The target is an S24 family peptidase from Pasteurella multocida, possibly a single domain of the full protein.

Target sequence: NGEEDGGYFHIASDMLPHDIDTANLLAYLHLGDSMNPLFQDNDVLLINKLDKEIKMDFPFLLEFSGYSGVKKVSRNDFSNEYIIHSENKDFLPIYKPQNEVTIIGRVIWCSRFI

The site of interest includes strand residues within Leu25 to Leu29, Asn42 to Leu46 and Trp109 to Ser111, along with loop residues from Asp14 to Ala23 and Arg112 to Ile114. The binder is a nanobody, numbered sequentially rather than by an antibody scheme, and every replacement is made in it.

Starting nanobody: QVQLQESGGGLVQPGGSLRLSCAASGSDFEILLAGWYRQAPGKQREQVATINNDGITNYADSVKGRFTISRDNAKNTVYLQMNSLKPEDTAVYYCNAFLIDSSGSALRSWGQGTQVTVSS

Predicted starting complex, target first:
């Protein structure tokens, strides 16, 4: 079914967490180009707040040092740091002690306004 | 179906204030993200402010410190308090909601827009 400016869309049933309590599901408006091309400006992301396990290549909603946003995260358990990096290579990685970063949840779905 | 109705737009002098309201009505639904967008003639629609279901807000840099988004969950209404208005704030302002209805379908709904004109 086609998408329009004021239109509706349906998420495929295997992508929508139909059995998840919406209290554990968060919608987040992604702004800017730091996650291009994976997430683009004005994408709406769904975040599963129950999933905070850092895994390779998964993006997370996180907070640190006044920043709140979606990034990819890696662990360096030797140094007790997170490596916070963007999909867009023009943005440099940020290194933070793990206790200074709040992982809110994993991005599980993306909707793009066209 | 969910319908969004904006109100509160109008003509105001520079430095003035307006408060926009967006009332959501319809069958059972839960709004996960609501926001205000604006579009000036000949320009792309741009995000102004959003608020999600945890109360987290986001603002465009051009309005930060001057505009405040809030929501009243009991009334299913989202507000935009616009202070220190400037001519460049002139635009049609649209309410948008991202929601899940009782069937589990995700929907993105827009209002019809309300004109804000800042002119001396």
């Amino acid at each position: 079914n086609g998408e329009e400016d004021g239109g509706y869309f349906h998420i495929a049933s295997d992508m929508l967490p139909h059995d998840i309590d919406t209290a554990n599901l968060l919608a987040y408006l992604h702004l800017g180009d730091s996650m291009n091309p994976l997430f683009q400006d004005n994408d709406v992301l769904l975040i599963n707040k129950l999933d905070k396990e850092i895994k390779m290549d998964f993006p997370f909603l996180l907070e640190f040092s006044g920043y709140s946003g979606v990034k990819k995260v890696s662990r360096n358990d030797f140094s007790n740091e997170y490596i916070i990096h963007s999909e867009n290579k023009d943005f440099l990685p940020i290194y933070k002690p793990q206790n200074e970063v709040t992982i809110i949840g994993r991005v599980i779905w993306c909707s793009r306004f066209i | 179906q969910v319908q969004l109705q904006e109100s509160g737009g109008g003509l105001v002098q520079p430095g003035g204030s307006l408060r926009l309201s967006c009332a959501a009505s319809g069958s059972d639904f839960e709004i996960l993200l609501a926001g205000w967008y604006r579009q000036a003639p000949g320009k792309q629609r741009e995000q102004v402010a959003t608020i999600n279901n945890d109360g987290i807000t986001n603002y465009a840099d051009s309005v930060k410190g001057r505009f405040t988004i809030s929501r009243d969950n009991a009334k299913n209404t989202v507000y935009l308090q616009m202070n220190s208005l400037k001519p460049e704030d002139t635009a049609v302002y649209y309410c948008n909601a991202f929601l899940i209805d009782s069937s589990g379908s995700a929907l993105r709904s827009w209002g019809q827009g309300t004109q804000v004109t800042v002119s001396s």

All structures and outcomes here are computed predictions, and none has been confirmed by experiment. Each step is compared with the working design, the best one up to that point.

## Step 1: Positions 32 and 108

Q: The starting nanobody has no reliable placement on the target, so its contacts are unknown. What follows from changing leucine 32 to tyrosine in CDR1 and arginine 108 to glutamate in CDR3?

A: The variant ranks worse and is dropped. Its placement is also uncertain, so contacts offer no explanation.

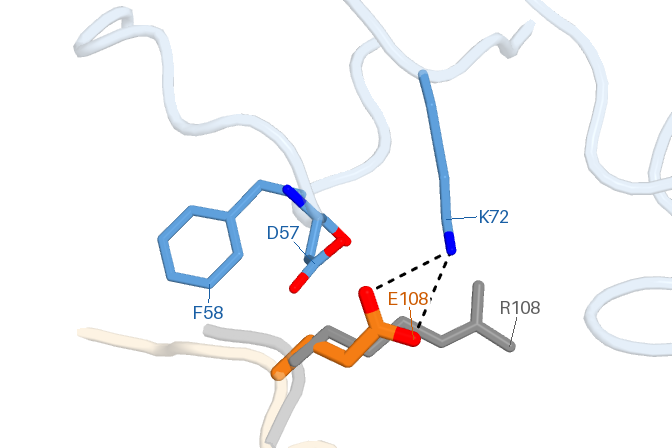
Arginine 108 to glutamate near target Asp57, Phe58 and Lys72, with the old binder overlaid on the new pose (old side chain gray, new one orange, target residues blue). In every panel, a dashed line is a polar contact in that particular model; the description keeps to bonds found in a majority of the models.

## Step 2: Position 107

Q: Still without known contacts, what does leucine 107 to alanine in CDR3 do?

A: It ranks better and becomes the working design. A credible pose appears, with Ala107 against target Tyr8. The smaller side chain may let the loop settle.

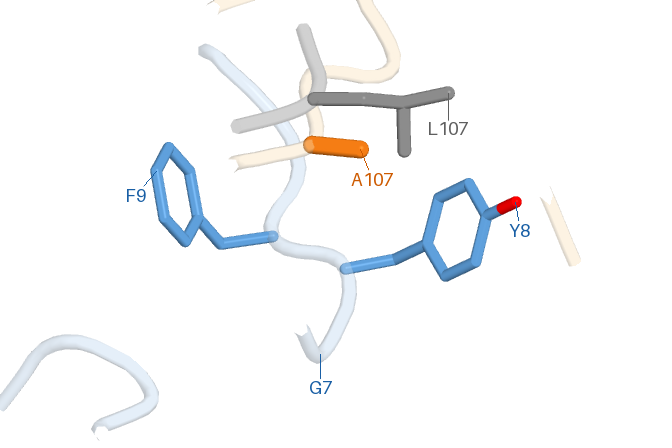
Leucine 107 to alanine, with target Gly7, Tyr8 and Phe9.

## Step 3: Positions 32 and 106

Q: Binder Leu32 rests on target Thr22, while Ala106 pairs its backbone with target Phe9 and touches Ile11. How do leucine 32 to tyrosine and alanine 106 to valine fare?

A: The pair outperforms the working design in silico, and both are kept. The pose shifts. Tyr32 hydrogen-bonds to the target's Thr22 backbone and meets Leu25, while Val106 pairs with the target's Asp14 backbone and touches Leu16.

Binder Ile100 now reaches target Leu16 and Leu46, and binder Gly104 bonds to that Leu16 backbone. The binder's Val2 and Glu30 lose their contacts with target Tyr8 and Thr22. Better burial of nonpolar surface plausibly helps, though neither replacement can take sole credit.

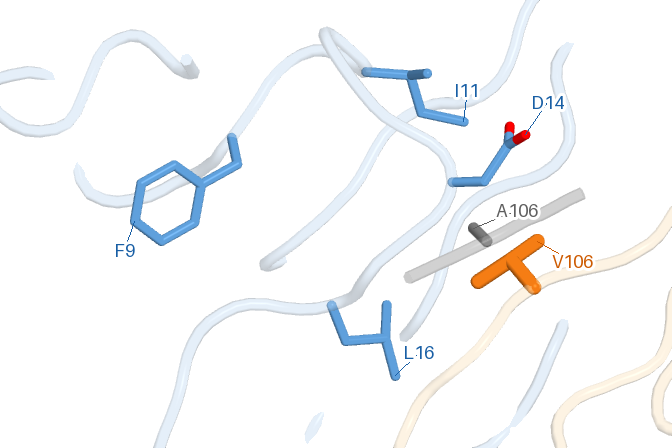
Alanine 106 to valine, with target Phe9, Ile11, Asp14 and Leu16.

## Step 4: Position 98

Q: In CDR3, Phe98 lies against target Val44, Leu46 and Ser111. What happens on changing phenylalanine 98 to isoleucine?

A: The ranking is about the same, and Phe98 stays. Ile98 only grazes target Val44, Trp109 and Phe113, so an aromatic ring seems unnecessary here.

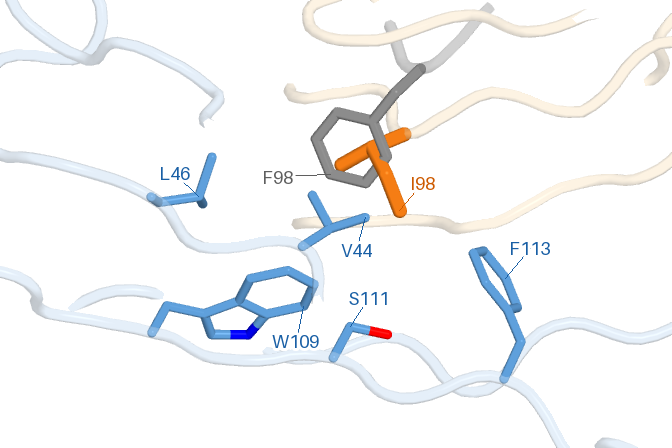
Phenylalanine 98 to isoleucine, with target Val44, Leu46, Trp109 and Phe113.

## Step 5: Positions 33, 103 and 106

Q: Binder Leu33 touches target Leu29 and Val44, Ser103 brushes target Met15, and Val106 contacts target Asp14 and Leu16. What comes of leucine 33 to isoleucine, serine 103 to glycine and valine 106 to alanine?

A: Predicted affinity falls, and the set is discarded. Ile33 adds contact with target Ala27 and Tyr28, and Gly103 still brushes Met15. Ala106 keeps its backbone bond but leaves target Leu16 for Trp109, and binder Tyr32 loses its hydrogen bond. Reduced cover of Leu16 is one possible cause.

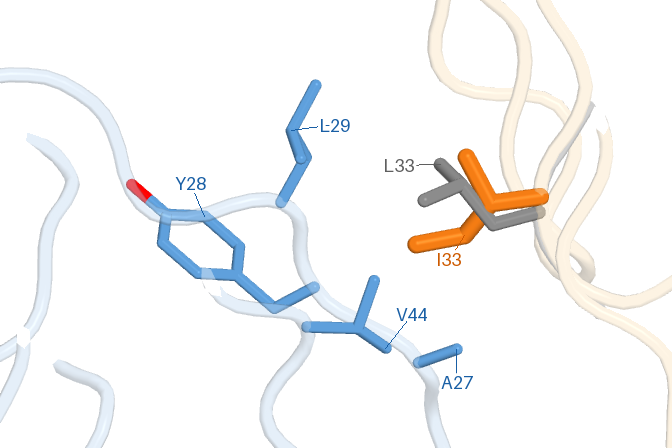
Leucine 33 to isoleucine, with target Ala27, Tyr28, Leu29 and Val44.

## Step 6: Positions 52, 98 and 108

Q: Asn52 in CDR2 bonds to the target's Ala27 backbone, Phe98 covers target Val44 and Leu46, and Arg108 leans on target Phe113. How do asparagine 52 to tryptophan, phenylalanine 98 to histidine and arginine 108 to leucine compare?

A: They score far below the working design and are rejected. The binder can no longer be placed reliably. Bulk at 52 or polarity at 98 could be responsible, but the effects are inseparable.

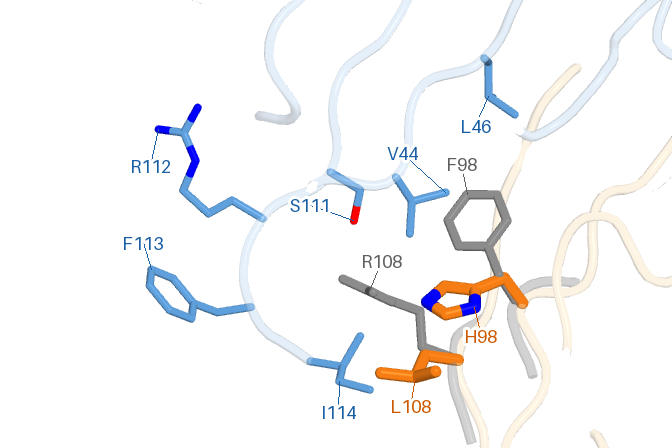
Arginine 108 to leucine and phenylalanine 98 to histidine, overlaid on the earlier pose, with target Val44, Leu46, Ser111 and Phe113.

## Step 7: Positions 33, 100 and 101

Q: Binder Leu33 meets target Leu29 and Val44, Ile100 meets target Leu16 and Leu46, and Asp101 has no consistent partner. What about leucine 33 to histidine, isoleucine 100 to valine and aspartate 101 to alanine?

A: This combination ranks far lower and is set aside. No dependable pose remains. A polar ring at 33 and a shorter side chain at 100 may both suit their nonpolar surroundings poorly.

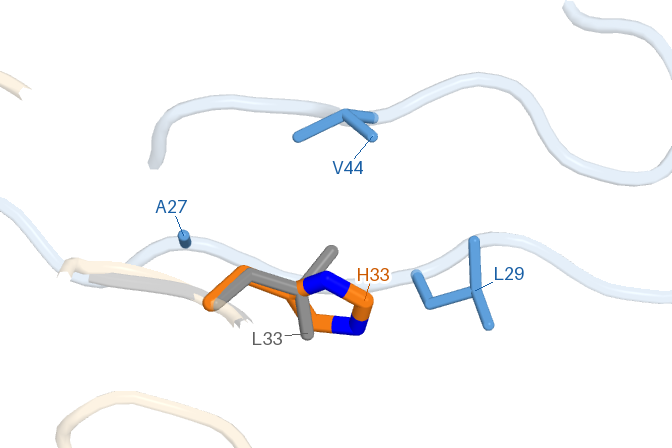
Leucine 33 to histidine, overlaid on the earlier pose, with target Ala27, Leu29 and Val44.

## Step 8: Positions 33, 104 and 106

Q: Binder Leu33 sits on target Leu29 and Val44, while Gly104 and Val106 pair with the target backbone at Leu16 and Asp14. What results from leucine 33 to tyrosine, glycine 104 to tyrosine and valine 106 to histidine?

A: The variant underperforms badly in silico and is dropped. Its position on the target is uncertain. The added rings may crowd the interface or disrupt the backbone pairing.

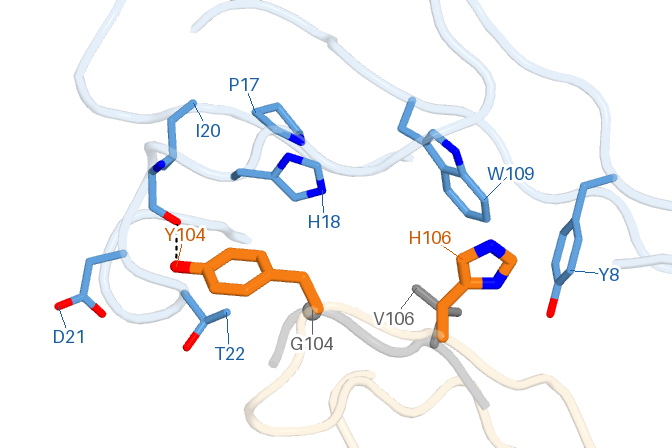
Glycine 104 to tyrosine and valine 106 to histidine, with target Pro17, His18, Ile20 and Trp109.

## Step 9: Positions 55, 98 and 105

Q: Gly55 in CDR2 has no steady partner, Phe98 contacts target Val44, Leu46 and Ser111, and Ser105 skims target Asp14 and Met15. How do glycine 55 to aspartate, phenylalanine 98 to leucine and serine 105 to threonine perform?

A: Predicted affinity rises, and all three enter the working design. Leu98 nestles against target Leu46 and Trp109, while Asp55 and Thr105 add no contacts. Binder Tyr37 and Trp110 reach target Phe113, although binder Asp54 loses a salt bridge to target Lys49 and Leu33 leaves target Leu29. Leucine may fit the nonpolar patch better, but its effect is not isolated.

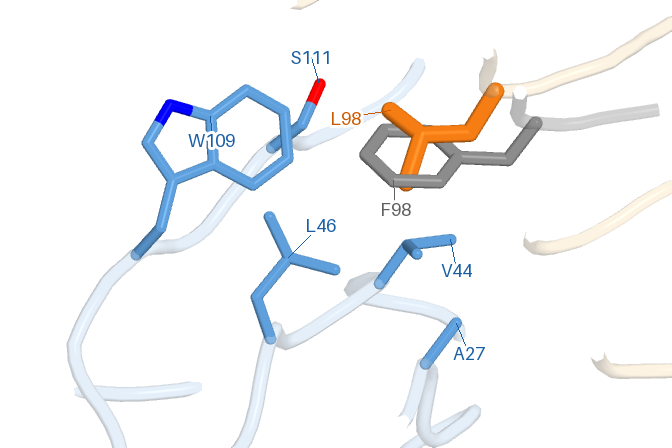
Phenylalanine 98 to leucine, with target Val44, Leu46, Trp109 and Ser111.

## Step 10: Positions 33 and 101

Q: Binder Leu33 rests on target Val44, and Asp101 grazes target Thr22. What is the effect of leucine 33 to valine with aspartate 101 to asparagine?

A: The pair ranks far worse and is not kept. Val33 touches target Ala27 and Val44, and Asn101 still grazes Thr22. Binder Tyr37 and Leu98 lose target Phe113 and Leu46, respectively, but these modest changes do not explain so large a drop.

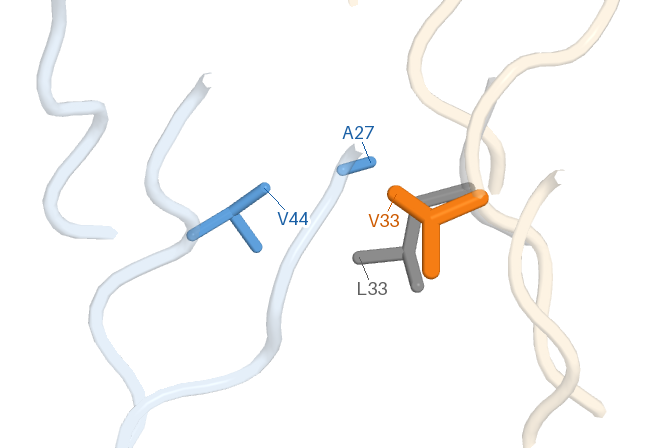
Leucine 33 to valine, with target Ala27 and Val44.

## Step 11: Positions 32 and 105

Q: Binder Tyr32 bonds to the target's Thr22 backbone and lies on Leu25, while Thr105 skims target Asp14 and Met15. What do tyrosine 32 to phenylalanine and threonine 105 to lysine change?

A: They score about level with the working design, which stands. Phe32 keeps target Leu25 but lacks the hydrogen bond, and Lys105 settles against target Met15. The hydroxyl may be dispensable, or the lysine may offset its loss.

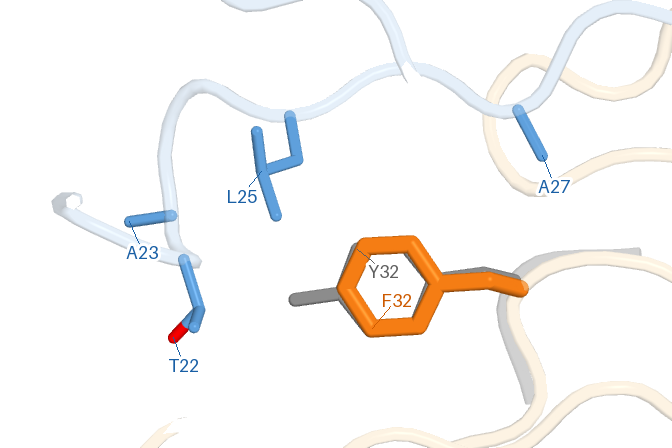
Tyrosine 32 to phenylalanine, with target Thr22, Ala23, Leu25 and Ala27.

## Step 12: Position 53

Q: In CDR2, Asn53 bonds to the target backbone at Leu25 and Ala27 and touches Leu26. How does asparagine 53 to aspartate compare?

A: It ranks lower, so Asn53 remains. Asp53 retains target Leu26 and Ala27 but loses the Leu25 bond, and binder Leu98 slips off target Leu46. An amide can both donate and accept hydrogen bonds, whereas a carboxylate only accepts, which likely matters along this strand.

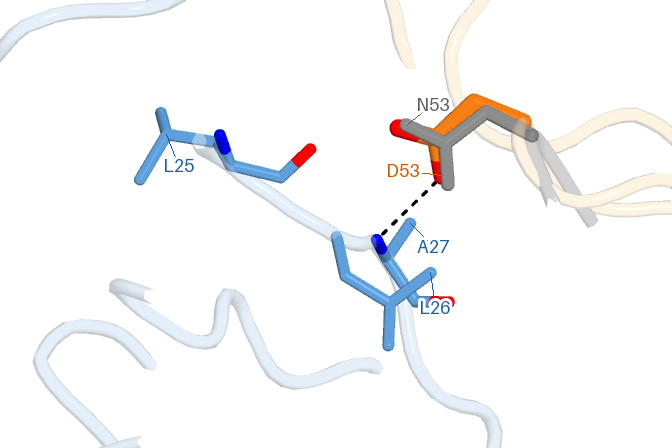
Asparagine 53 to aspartate, with target Leu25, Leu26 and Ala27.

## Step 13: Positions 103, 104 and 108

Q: Binder Ser103 brushes target Met15, Gly104 pairs with the target's Leu16 backbone, and Arg108 bonds to target Ser111 and touches Phe113. What follows from serine 103 to histidine, glycine 104 to lysine and arginine 108 to lysine?

A: The set scores above the working design and replaces it. Lys104 preserves the pairing and adds bonds to the target backbone at His18 and Ile20. Lys108 keeps arginine's partners and also bonds to the target's Arg112 backbone, while His103 only brushes Met15.

Binder Leu98 trades target Leu46 for Val44, and Tyr37 leaves target Phe113. Lysine's flexible chain and amino tip suit exposed backbone carbonyls, a plausible source of the gain.

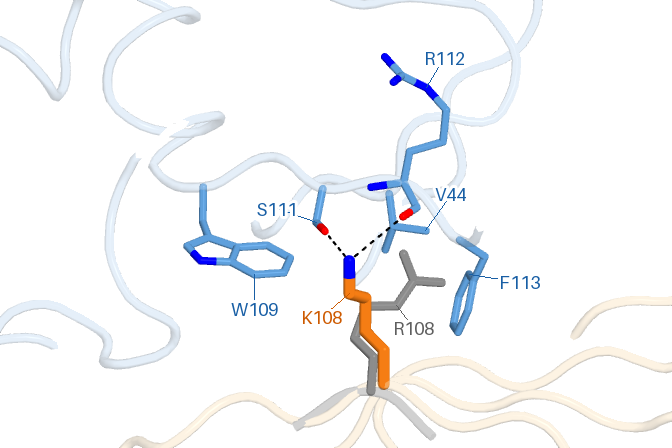
Arginine 108 to lysine, with target Trp109, Ser111, Arg112 and Phe113.

## Step 14: Positions 53, 108 and 109

Q: Binder Asn53 bonds to target Leu25 and Ala27, Lys108 bonds to target Ser111 and Arg112, and Ser109 grazes target Phe113. Where do asparagine 53 to tryptophan, lysine 108 to isoleucine and serine 109 to leucine lead?

A: Predicted affinity falls sharply, and the variant is rejected. No trustworthy pose emerges, perhaps because polar anchors disappear from both CDR2 and CDR3.

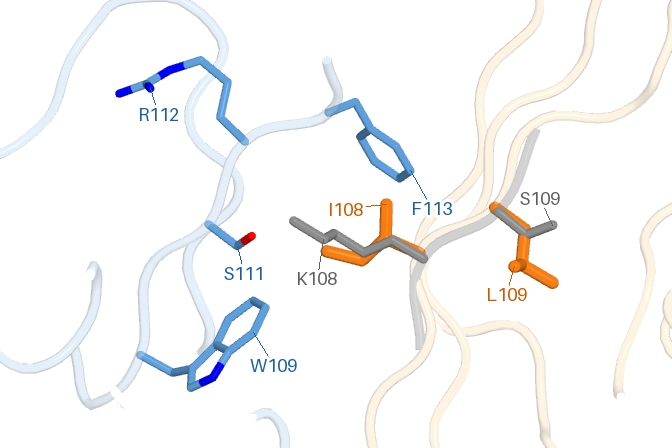
Lysine 108 to isoleucine and serine 109 to leucine, overlaid on the earlier pose, with target Ser111, Arg112 and Phe113.

## Step 15: Positions 96, 103 and 108

Q: Asn96 in CDR3 touches target Phe113, His103 brushes target Met15, and Lys108 engages target Ser111 through Phe113. How do asparagine 96 to isoleucine, histidine 103 to serine and lysine 108 to arginine fare?

A: The ranking holds roughly steady, and the working design is retained. Each new residue keeps its predecessor's contacts, while binder Tyr37 and Asn58 pick up target Ile114 and Leu29. Tolerating both reversals hints that Lys104 mattered most in step 13, though Ile96 clouds the comparison.

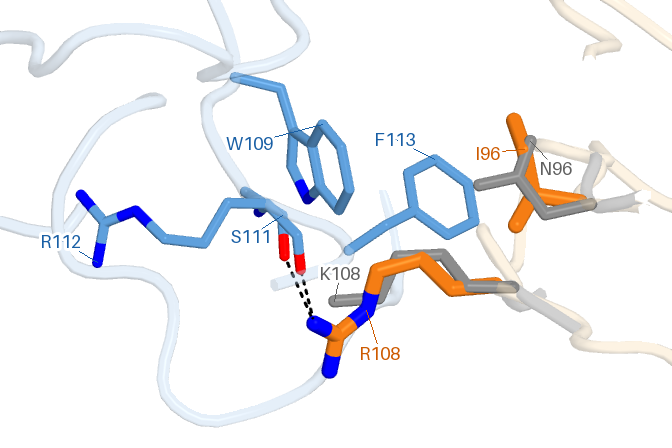
Lysine 108 to arginine and asparagine 96 to isoleucine, with target Ser111, Arg112 and Phe113.

## Step 16: Position 100

Q: Binder Ile100 fits among target Leu16, Thr22 and Leu46. What does isoleucine 100 to leucine do?

A: Leucine underperforms in silico, so Ile100 stays. Leu100 keeps only target Thr22. Since the two residues are isomers, isoleucine's shape probably lets it reach both target leucines.

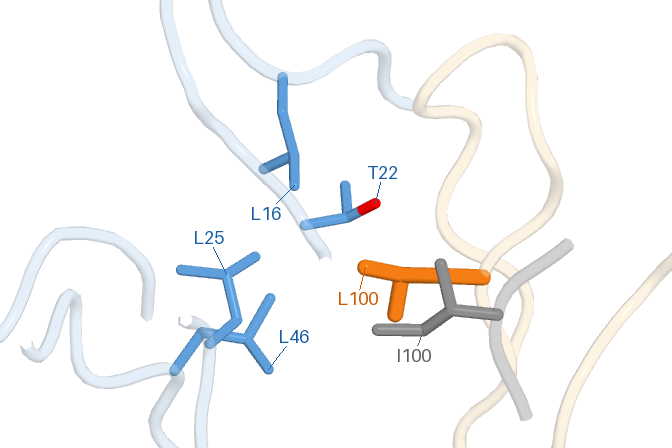
Isoleucine 100 to leucine, with target Leu16, Thr22, Leu25 and Leu46.

## Step 17: Positions 104 and 106

Q: Binder Lys104 bonds to the target backbone at Leu16, His18 and Ile20, while Val106 pairs with target Asp14 and touches Leu16 and Trp109. What comes of lysine 104 to phenylalanine and valine 106 to asparagine?

A: The pair ranks far lower and is discarded. The pose moves, and Phe104 lodges among target residues including Pro17, Ile20, Leu46 and Trp109, while Asn106 makes only glancing contact. Both positions lose their hydrogen bonds, and binder Leu98 and Ile100 leave target Val44 and Leu16. The ring's broad contact apparently cannot compensate.

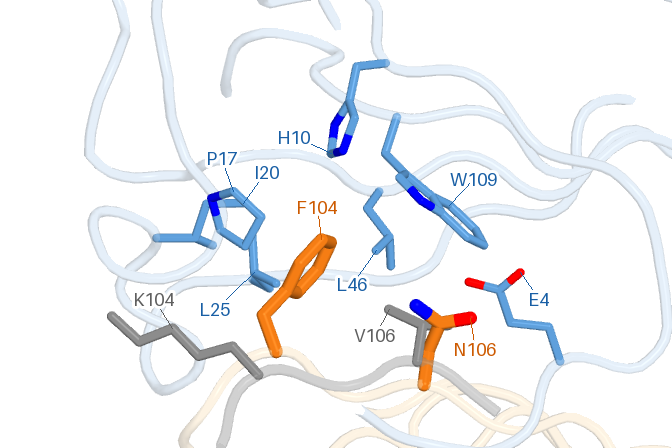
Lysine 104 to phenylalanine and valine 106 to asparagine, with target Pro17, Ile20, Leu46 and Trp109.

## Step 18: Position 96

Q: Binder Asn96 lies against target Phe113. What happens with asparagine 96 to aspartate?

A: It scores below the working design and is dropped. Asp96 has no steady target contact, and binder Lys108 loses its bond to target Arg112, though binder Gln112 meets target Gly7. Neutral asparagine and isoleucine both keep contact with Phe113, so the negative charge is the likely problem.

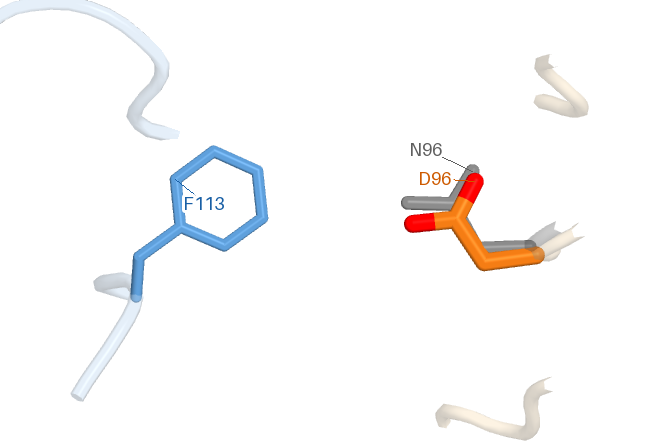
Asparagine 96 to aspartate, with the old binder overlaid on the new pose beside target Phe113.

## What the predictions favor

The best design overall comes from step 13. It ranks far better than the start, and its interface is predicted with confidence. It carries the replacements Tyr32, Asp55, Leu98, His103, Lys104, Thr105, Val106, Ala107 and Lys108.

Final nanobody: QVQLQESGGGLVQPGGSLRLSCAASGSDFEIYLAGWYRQAPGKQREQVATINNDDITNYADSVKGRFTISRDNAKNTVYLQMNSLKPEDTAVYYCNALLIDSHKTVAKSWGQGTQVTVSS

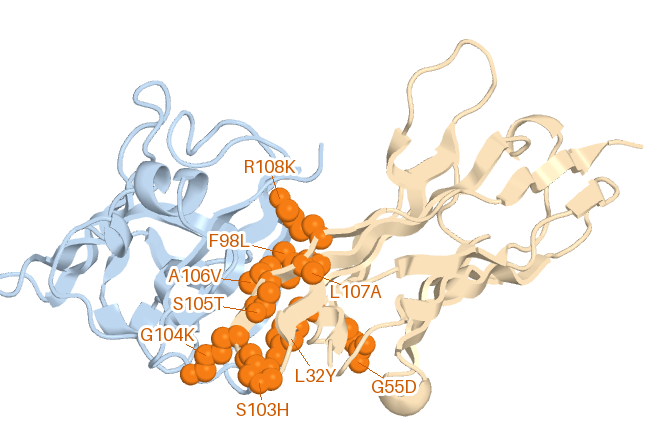
The whole final complex, with the target pale blue, the binder pale orange and side chains that differ from the start as orange spheres.

The predictions favor nonpolar cover for target Leu16, Val44, Leu46 and Trp109, supplied by binder Leu33, Leu98, Ile100 and Val106. Shape matters at 100, where isoleucine outranks leucine, while 98 is more tolerant. An aromatic residue at binder position 32 covers target Leu25, and binder Asn96 and framework Trp110 flank target Phe113.

Around this core, they favor hydrogen bonds to the target's backbone. Binder Asn52 and Asn53 serve the strand from Leu25 to Ala27, positions 104 and 106 pair with Leu16 and Asp14, and Lys104 reaches His18 and Ile20. Lysine or arginine at binder position 108 serves target Ser111 and Arg112.

The clearest things to avoid are aspartate at binder position 53 or 96 and leucine at 100. Replacing Leu33, adding rings at 52, 53, 104 or 106, and removing the positive charge at 108 are also disfavored, though each is seen only alongside other replacements.